The target was the carboxypeptidase regulatory-like domain-containing protein from Undibacterium.

Target sequence: MKLMKLASLLPLSLSLCLSMPALAAGSNCSNKDIACVTGGIGSTEREELQQQAGQYNLWLRTAANKSGAYLADIKVIVRDDKTKAVLLTTTLDGPWLFLNLPEGRYEVETQYHDKTKRSDQIVKKITEIKKGSQRQMMMYFEASNVGELNYQPAQ

Starting minibinder: MIYLLLIYHKKTGKFEEILSEKLPKLKPEMLFNFGNYTIYFYEGKDFVIFAFEMDDDSPESIKAAKEAAEKLKKKYEKKL

A model of the two together, with the target as the first chain:
Amino acid sequence: MKLMKLASLLPLSLSLCLSMPALAAGSNCSNKDIACVTGGIGSTEREELQQQAGQYNLWLRTAANKSGAYLADIKVIVRDDKTKAVLLTTTLDGPWLFLNLPEGRYEVETQYHDKTKRSDQIVKKITEIKKGSQRQMMMYFEASNVGELNYQPAQ
Amino acid sequence: MIYLLLIYHKKTGKFEEILSEKLPKLKPEMLFNFGNYTIYFYEGKDFVIFAFEMDDDSPESIKAAKEAAEKLKKKYEKKL
Repeated sequence: MKLMKLASLLPLSLSLCLSMPALAAGSNCSNKDIACVTGGIGSTEREELQQQAGQYNLWLRTAANKSGAYLADIKVIVRDDKTKAVLLTTTLDGPWLFLNLPEGRYEVETQYHDKTKRSDQIVKKITEIKKGSQRQMMMYFEASNVGELNYQPAQ
Repeated sequence: MIYLLLIYHKKTGKFEEILSEKLPKLKPEMLFNFGNYTIYFYEGKDFVIFAFEMDDDSPESIKAAKEAAEKLKKKYEKKL
């Protein structure tokens, strides 16, 4: 049994890794019909999400317009574009949302709350999902805190 | 402005809290709302910083910010 000795070395290393919860990257937001993951708060999670991105056909990202800084608490509503039925509602747990949608036409609505201005911004985009395609979707918002911060570092 | 900086040290996996009148000199990579706070997020090679903007440095404000920082730490520590 040549392979038994190699297997014994792997369990030790895997045991150390398995002492931590074996979680898939990101926060699961899936329902019966749509695979869904959100996250990317830190660079490690973004790298892990990027490695699994090929399992999804829509990659949504949210950022501030002028600065390009990510926004991490965006509310998202996905509707069938023909019927307007809500198919998924989630709040992002990072700046990224990856979806695996059936073929069809969808409205993706995103909502940003600016605490400083006490205002809400809604951006909607239509997307069409075809067999074997993957789509990137970038939503930009006006975020006062990022573009208008007064940095006063001591010199 | 007074900030509570929640610093995660990537090499040790430990968190540190510091009160500061200054944000890091770098542009924040990310921002988001958490409870009653706007969070400015900074990431370097060996660290992550969540900066909580506080109204003042009163004991009540410090206590509230520290409680929010503990909740944020619990929510995100496995993602860093």

Nothing here was measured experimentally; both structures and binding effects were computational predictions.

## Candidate 1

The prediction was that serine in place of the binder's Lys27 and Leu80, with leucine in place of Tyr40, left binding about unchanged. Loop residue 27 lost its contact with target Ser67, while strand residue 40 traded target Asn145 for Leu149 as the binder shifted. Gains and losses may have cancelled, and the starting design remained the running best.

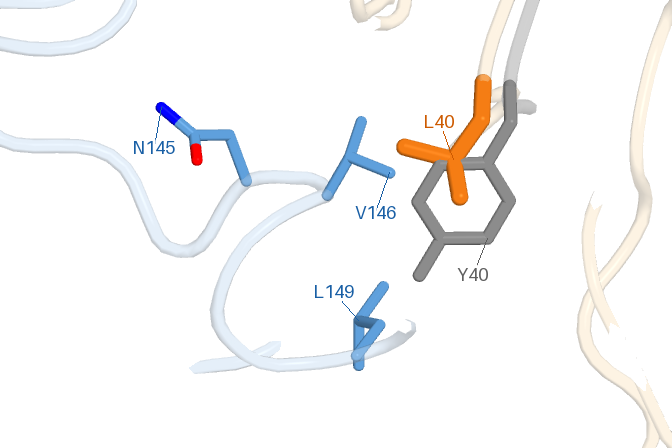
Leucine (orange) in place of binder Tyr40 (gray), with target Asn145, Val146 and Leu149 in blue. The close-ups each come from a single predicted structure, whose polar contacts are dashed; only those that persist from model to model count as bonds in the text.

## Candidate 2

Methionine in place of Pro28, arginine in place of Asn33 and leucine in place of Tyr42, versus the running best: far weaker predicted binding. Binder Asn33 had hydrogen-bonded to target Asp73 and the His113 backbone, beside Lys115. A long, positive arginine plausibly fitted badly there, but no reliable complex emerged to show it.

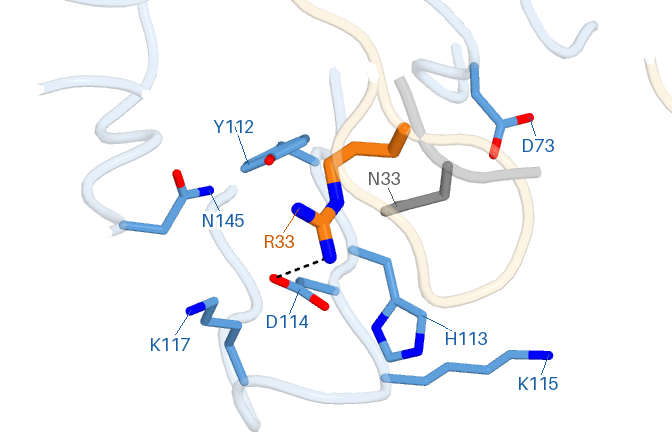
Arginine in place of binder Asn33, with target Asp73, His113 and Lys115.

## Candidate 3

Bearing phenylalanine in place of Lys10 and leucine in place of Lys27, the binder was predicted to bind less strongly. Of these loop lysines, the first had grazed target Ser43 and the second had rested against Ser67. The candidate could not be placed with confidence, and such modest contacts did not explain the loss.

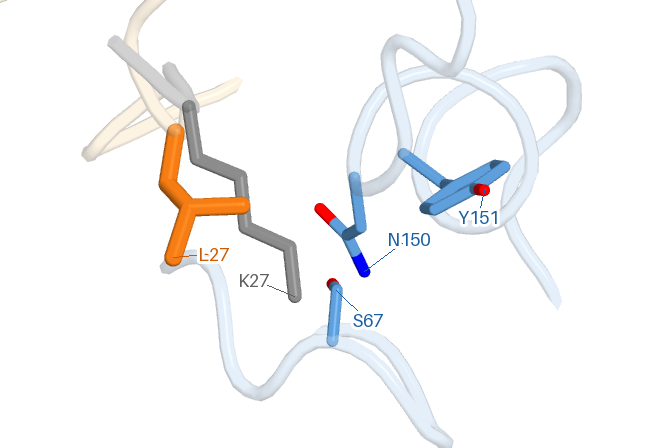
Leucine in place of binder Lys27, with target Ser67, Asn150 and Tyr151.

## Candidate 4

Once the binder acquired methionine in place of both Lys25 and Leu31, and glutamate in place of Lys79, the modelled complex was less stable. On the binder's helix, Lys79 had formed salt bridges with target Glu45 and Asp93. Glutamate would probably repel both, although the new arrangement was uncertain and replacing Leu31, which had touched target Val146, could also have mattered.

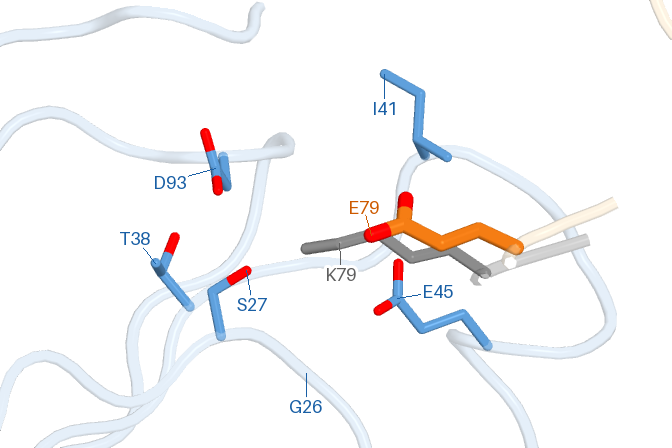
Glutamate in place of binder Lys79, with target Ser27, Ile41, Glu45 and Asp93.

## Candidate 5

Phenylalanine in place of Tyr37, together with glycine in place of Lys75, was expected to weaken binding. Binder Tyr37 had only brushed target Lys115, whereas Lys75 had paired with target Asp93. Glycine cannot make that salt bridge and tends to loosen helices, making it the likelier cause, though no dependable structure was obtained.

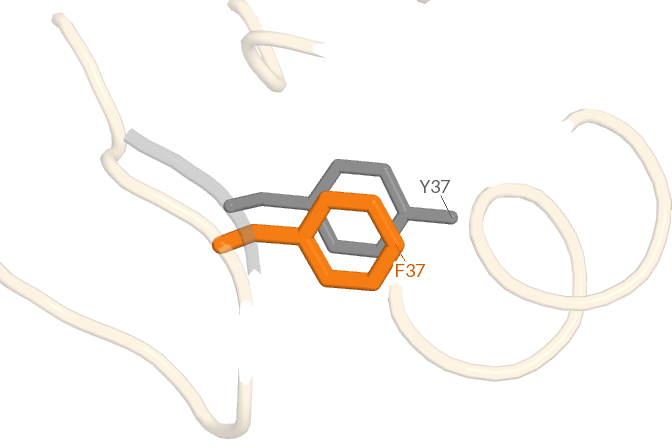
Phenylalanine in place of binder Tyr37, with no target residue near enough to draw.

## Candidate 6

Phenylalanine in place of Met30 and lysine in place of Glu77, against the running best: far weaker computed binding. Binder Glu77 had made no lasting contact, but Met30 had reached from its strand to target Ile41, Tyr70, Ala72 and Pro95. A rigid ring may not have fitted where flexible methionine did; the candidate's placement stayed unresolved.

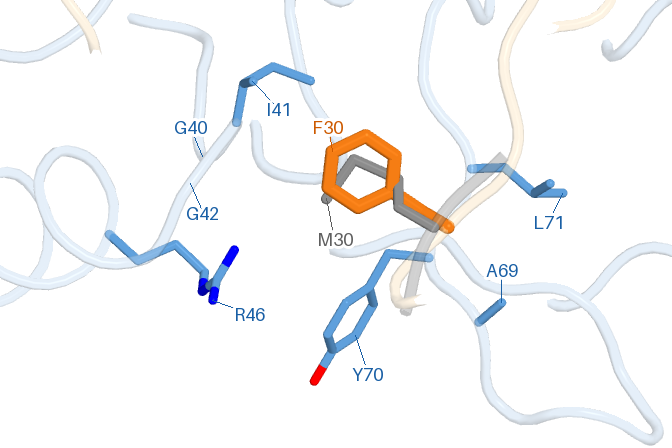
Phenylalanine in place of binder Met30, with target Ile41, Arg46 and Tyr70.

## Candidate 7

With glutamine in place of Tyr40 and threonine in place of Glu43, the binder was predicted to hold the target far less strongly. No trustworthy complex was found. Binder Glu43 had hydrogen-bonded to target Ser43 and paired with Arg46, a combination that short, neutral threonine was unlikely to supply. Removing the ring that had lain against target Asn145 may have added to the cost.

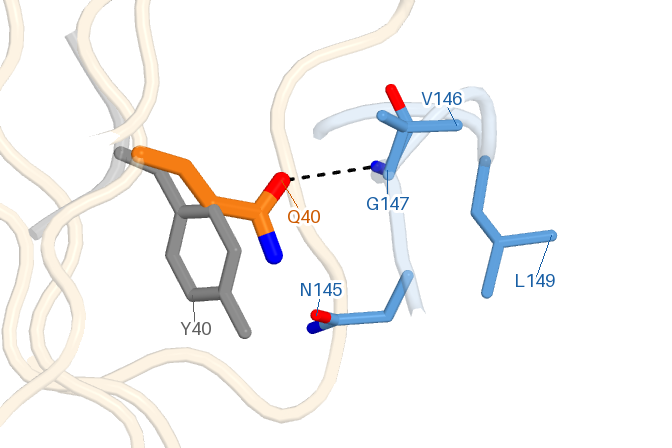
Glutamine in place of binder Tyr40, with target Asn145, Val146 and Leu149.

## Candidate 8

Given lysine in place of the binder's Met30 and isoleucine in place of Leu31, the complex was expected to be far less stable. Leu31 had made backbone hydrogen bonds with target Tyr70 and Ala72, as neighbouring strands do in a sheet. Lysine would bring a charge into the largely nonpolar patch next to this pairing. That was a plausible cause, but no clear binding mode emerged and neither change was tested alone.

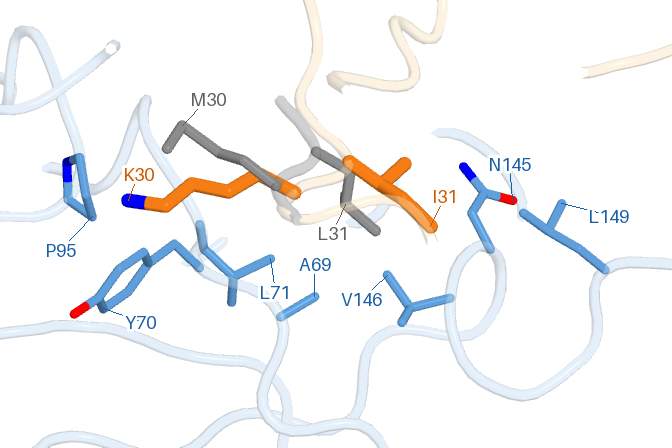
Lysine and isoleucine in place of binder Met30 and Leu31, laid onto the earlier pose, with target Tyr70, Leu71, Pro95 and Val146.

## Candidate 9

The prediction was that histidine in place of Lys25 and isoleucine in place of Pro28 strengthened binding. In this binder loop, neither side chain at position 25 held a steady contact. Proline had only skimmed target Ala69 and Leu149, whereas isoleucine settled against Val146 and Asn150, suggesting that a larger nonpolar side chain filled the space better. Both changes entered the running best.

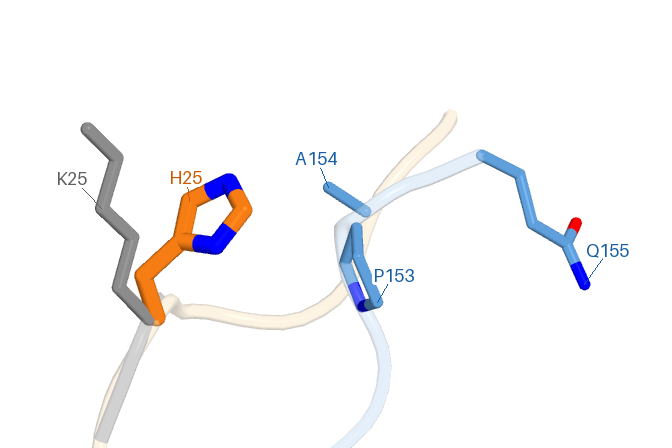
Histidine in place of binder Lys25, with target Pro153, Ala154 and Gln155.

## Candidate 10

Aspartate in place of Glu29 and phenylalanine in place of Leu31, versus the running best: stronger predicted binding. Leucine had touched target Leu71 and Val146; the ring reached these and also Ala64, Ala69, Tyr112 and Ala143. Filling this hydrophobic pocket apparently outweighed the loss of a backbone bond to target Ala72 and of position 29's salt bridge to target Arg46. Both changes were carried forward.

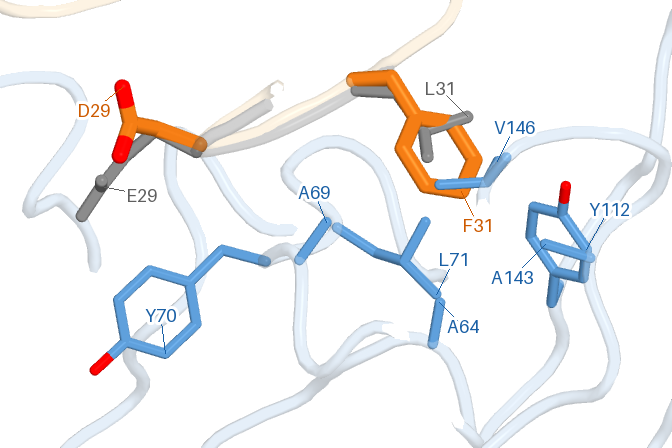
Phenylalanine and aspartate in place of binder Leu31 and Glu29, with target Ala64, Leu71, Tyr112 and Val146.

## Candidate 11

Bearing histidine in place of Lys27 and aspartate in place of Asn33, the binder had far lower computed affinity. Its placement was uncertain. Binder Lys27 had been marginal, but Asn33 had hydrogen-bonded to target Asp73 and His113. Aspartate is similar in size, yet lacks the amide's hydrogen-bond donor and would probably repel Asp73.

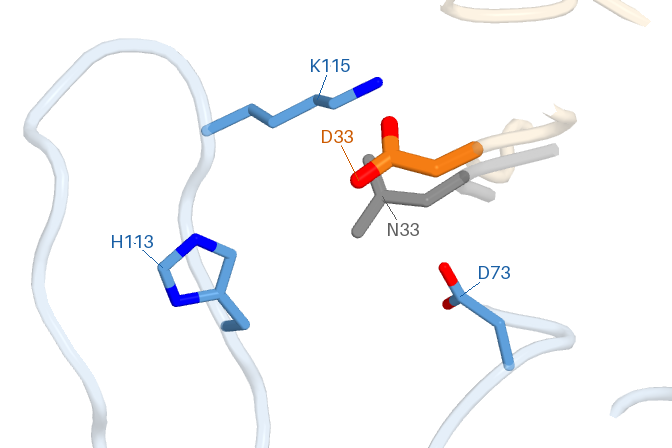
Aspartate in place of binder Asn33, with target Asp73, His113 and Lys115.

## Candidate 12

When the binder took leucine in place of Ile28, tyrosine in place of Asn36 and histidine in place of Tyr42, the modelled complex was about as stable as before. Residue 28 exchanged target Leu149 and Asn150 for Ala69, Gly147 and Tyr151, and the backbone of residue 36 bonded to target Lys115. Contacts seemed merely redistributed, and the changes were not kept.

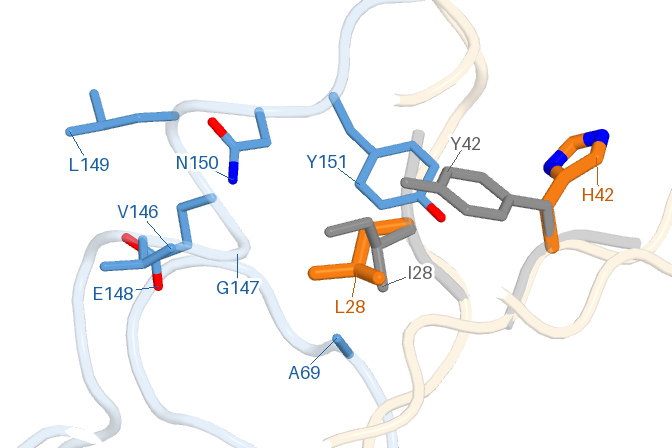
Leucine and histidine in place of binder Ile28 and Tyr42, with target Ala69, Gly147, Asn150 and Tyr151.

## Candidate 13

Valine in place of Leu26 and alanine in place of Met30 were predicted to weaken binding greatly. Alanine retained target Tyr70 but no longer reached Ile41, Ala72 or Pro95. Binder Ile28, near the changed loop residue, also lost its hold on target Asn150, so either change could have contributed.

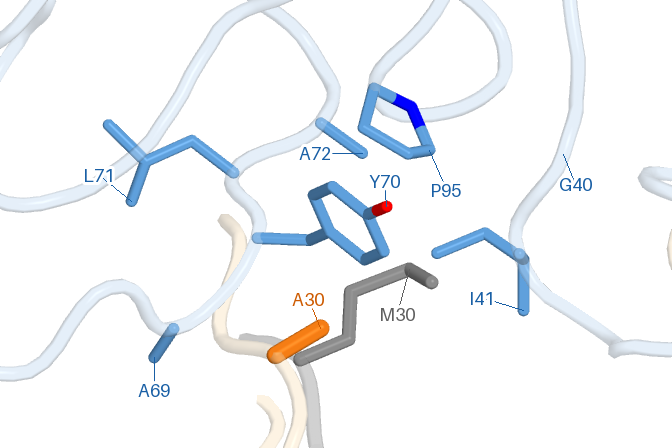
Alanine in place of binder Met30, with target Ile41, Tyr70, Ala72 and Pro95.

## Candidate 14

Glutamate in place of Asp29, serine in place of Phe31 and arginine in place of Lys79, against the running best: far weaker modelled binding. Glutamate regained the salt bridge to target Arg46, and arginine kept those to Glu45 and Asp93. Serine maintained backbone pairing but vacated the hydrophobic pocket, and the binder shifted. The salt bridges apparently could not compensate for the missing ring.

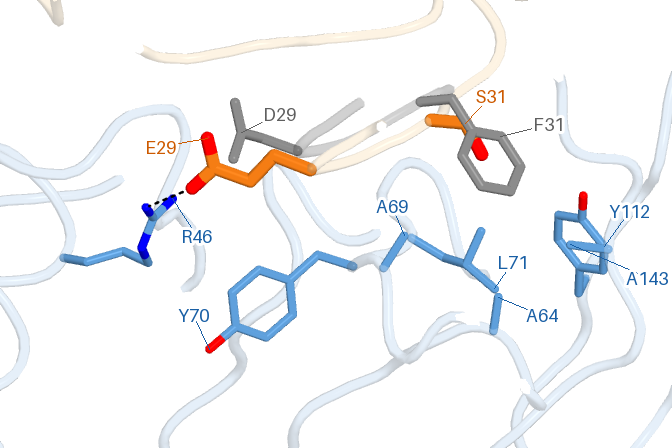
Serine and glutamate in place of binder Phe31 and Asp29, with target Arg46, Ala64, Tyr70 and Leu71.

## Candidate 15

Carrying valine in place of Tyr37 and phenylalanine in place of Tyr76, the binder was expected to bind far less strongly. Helix residue 76 still met target Ile41 but, without its hydroxyl, lost the hydrogen bond to Asp93. Binder Phe31 and Asn33 also lost target Tyr112 and His113, respectively, so the hydroxyl may have been only part of the explanation.

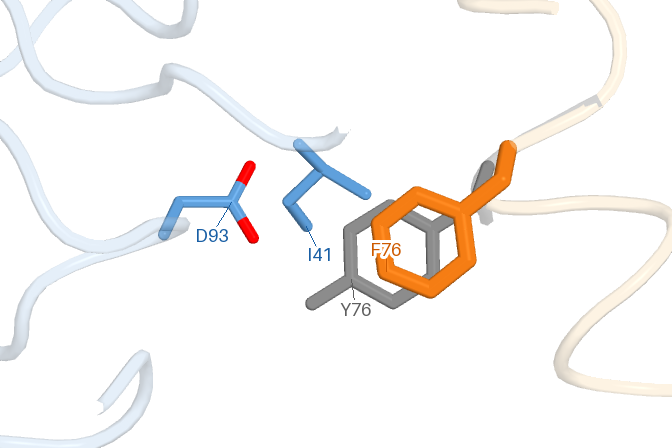
Phenylalanine in place of binder Tyr76, with target Ile41 and Asp93.

## Candidate 16

Once the binder acquired valine in place of both Leu4 and Met30, and glutamate in place of Gly44, the complex was predicted to be more stable. Residues 4 and 44 made no lasting target contact, and Val30 touched only Tyr70, just as alanine had, so their own contacts did not explain the gain. Valine favors strands and may have steadied the pairing: binder Asp29 gained a salt bridge to target Arg46, and Phe31 a backbone bond to Ala72, although binder Glu43 lost its own bridge to Arg46. All three changes joined the running best.

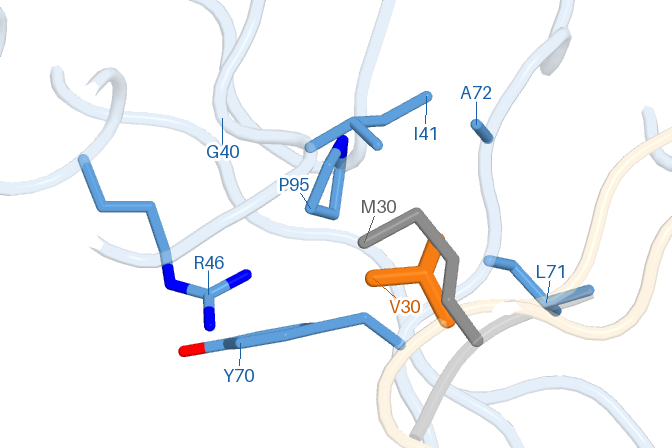
Valine in place of binder Met30, with target Ile41, Arg46, Tyr70 and Ala72.

## Candidate 17

The expectation was that proline in place of Lys27, alanine in place of Val30 and tyrosine in place of Phe31 weakened binding. Tyrosine hydrogen-bonded to the backbone of target Ser144 but gave up packing against Ala64, Tyr70, Ala143 and Val146. Its hydroxyl may have drawn the ring from the pocket. Binder Ile28, beside the new proline, also lost its backbone bond to target Asn150.

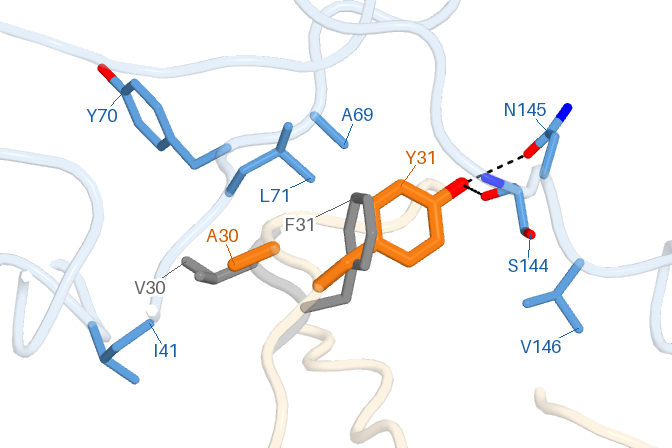
Tyrosine and alanine in place of binder Phe31 and Val30, with target Tyr70, Leu71, Ser144 and Val146.

## Candidate 18

Leucine in place of Lys22 and glutamine in place of Asn36, versus the running best: weaker predicted binding. Leucine found target Gln155, while residue 36 still only grazed target Lys115. Binder Ile28 again lost its backbone bond to target Asn150, a possible cost, though candidate 12 had tolerated that loss.

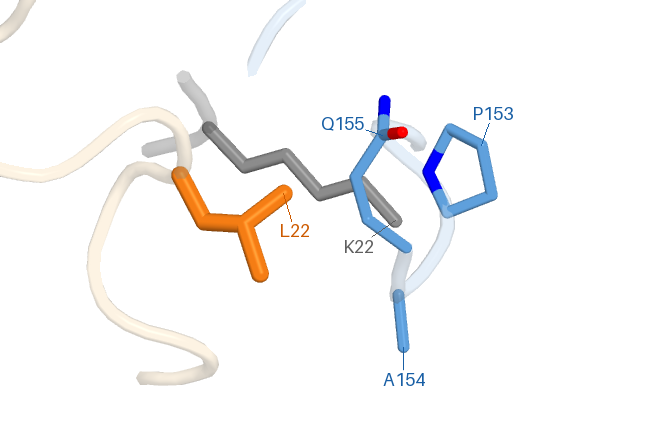
Leucine in place of binder Lys22, with target Pro153, Ala154 and Gln155.

## Candidate 19

Bearing alanine in place of Leu23, tyrosine in place of Phe31 and aspartate in place of Asn33, the binder was computed to bind far less strongly. No reliable arrangement was found. The old residues had touched target Leu149, filled the pocket and bonded to target Asp73, respectively, and all those interactions may have suffered.

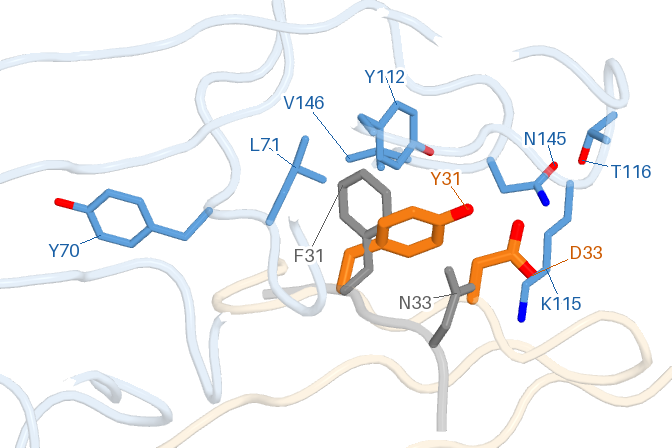
Tyrosine and aspartate in place of binder Phe31 and Asn33, with target Leu71, Tyr112, Lys115 and Val146.

## The final design

Candidate 16, which retained the changes from candidates 9 and 10, was the overall best, with a confidently modelled interface and far stronger predicted binding than the start.

Final sequence: MIYVLLIYHKKTGKFEEILSEKLPHLKIDVFFNFGNYTIYFYEEKDFVIFAFEMDDDSPESIKAAKEAAEKLKKKYEKKL

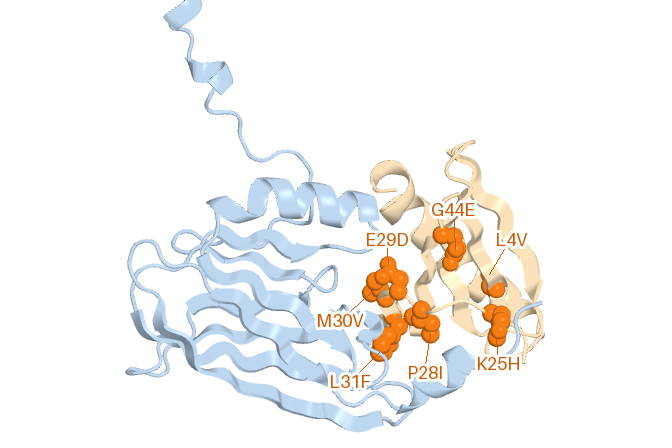
The whole final complex, with the target pale blue, the binder pale orange and side chains that differ from the start as orange spheres.

## What the predictions favored

Because changes always came in groups, the preferences at single positions remained inferences. The predictions favored a binder strand, residues 29 to 33, paired with the target backbone at Tyr70 and Ala72. It did best with phenylalanine at 31 for the hydrophobic pocket, asparagine at 33 for target Asp73 and His113, and a medium-sized nonpolar residue, valine or methionine, at 30.

Around that strand, they favored isoleucine or leucine at binder position 28, an acid at 29 near target Arg46, and glutamate at 43 for target Ser43. On the helix, they favored tyrosine at 76 against target Ile41 and positive side chains at 75 and 79 facing target Asp93. They argued against charge at 33, serine or tyrosine at 31, alanine, lysine or phenylalanine at 30, and removing the helix's positive charges at the interface.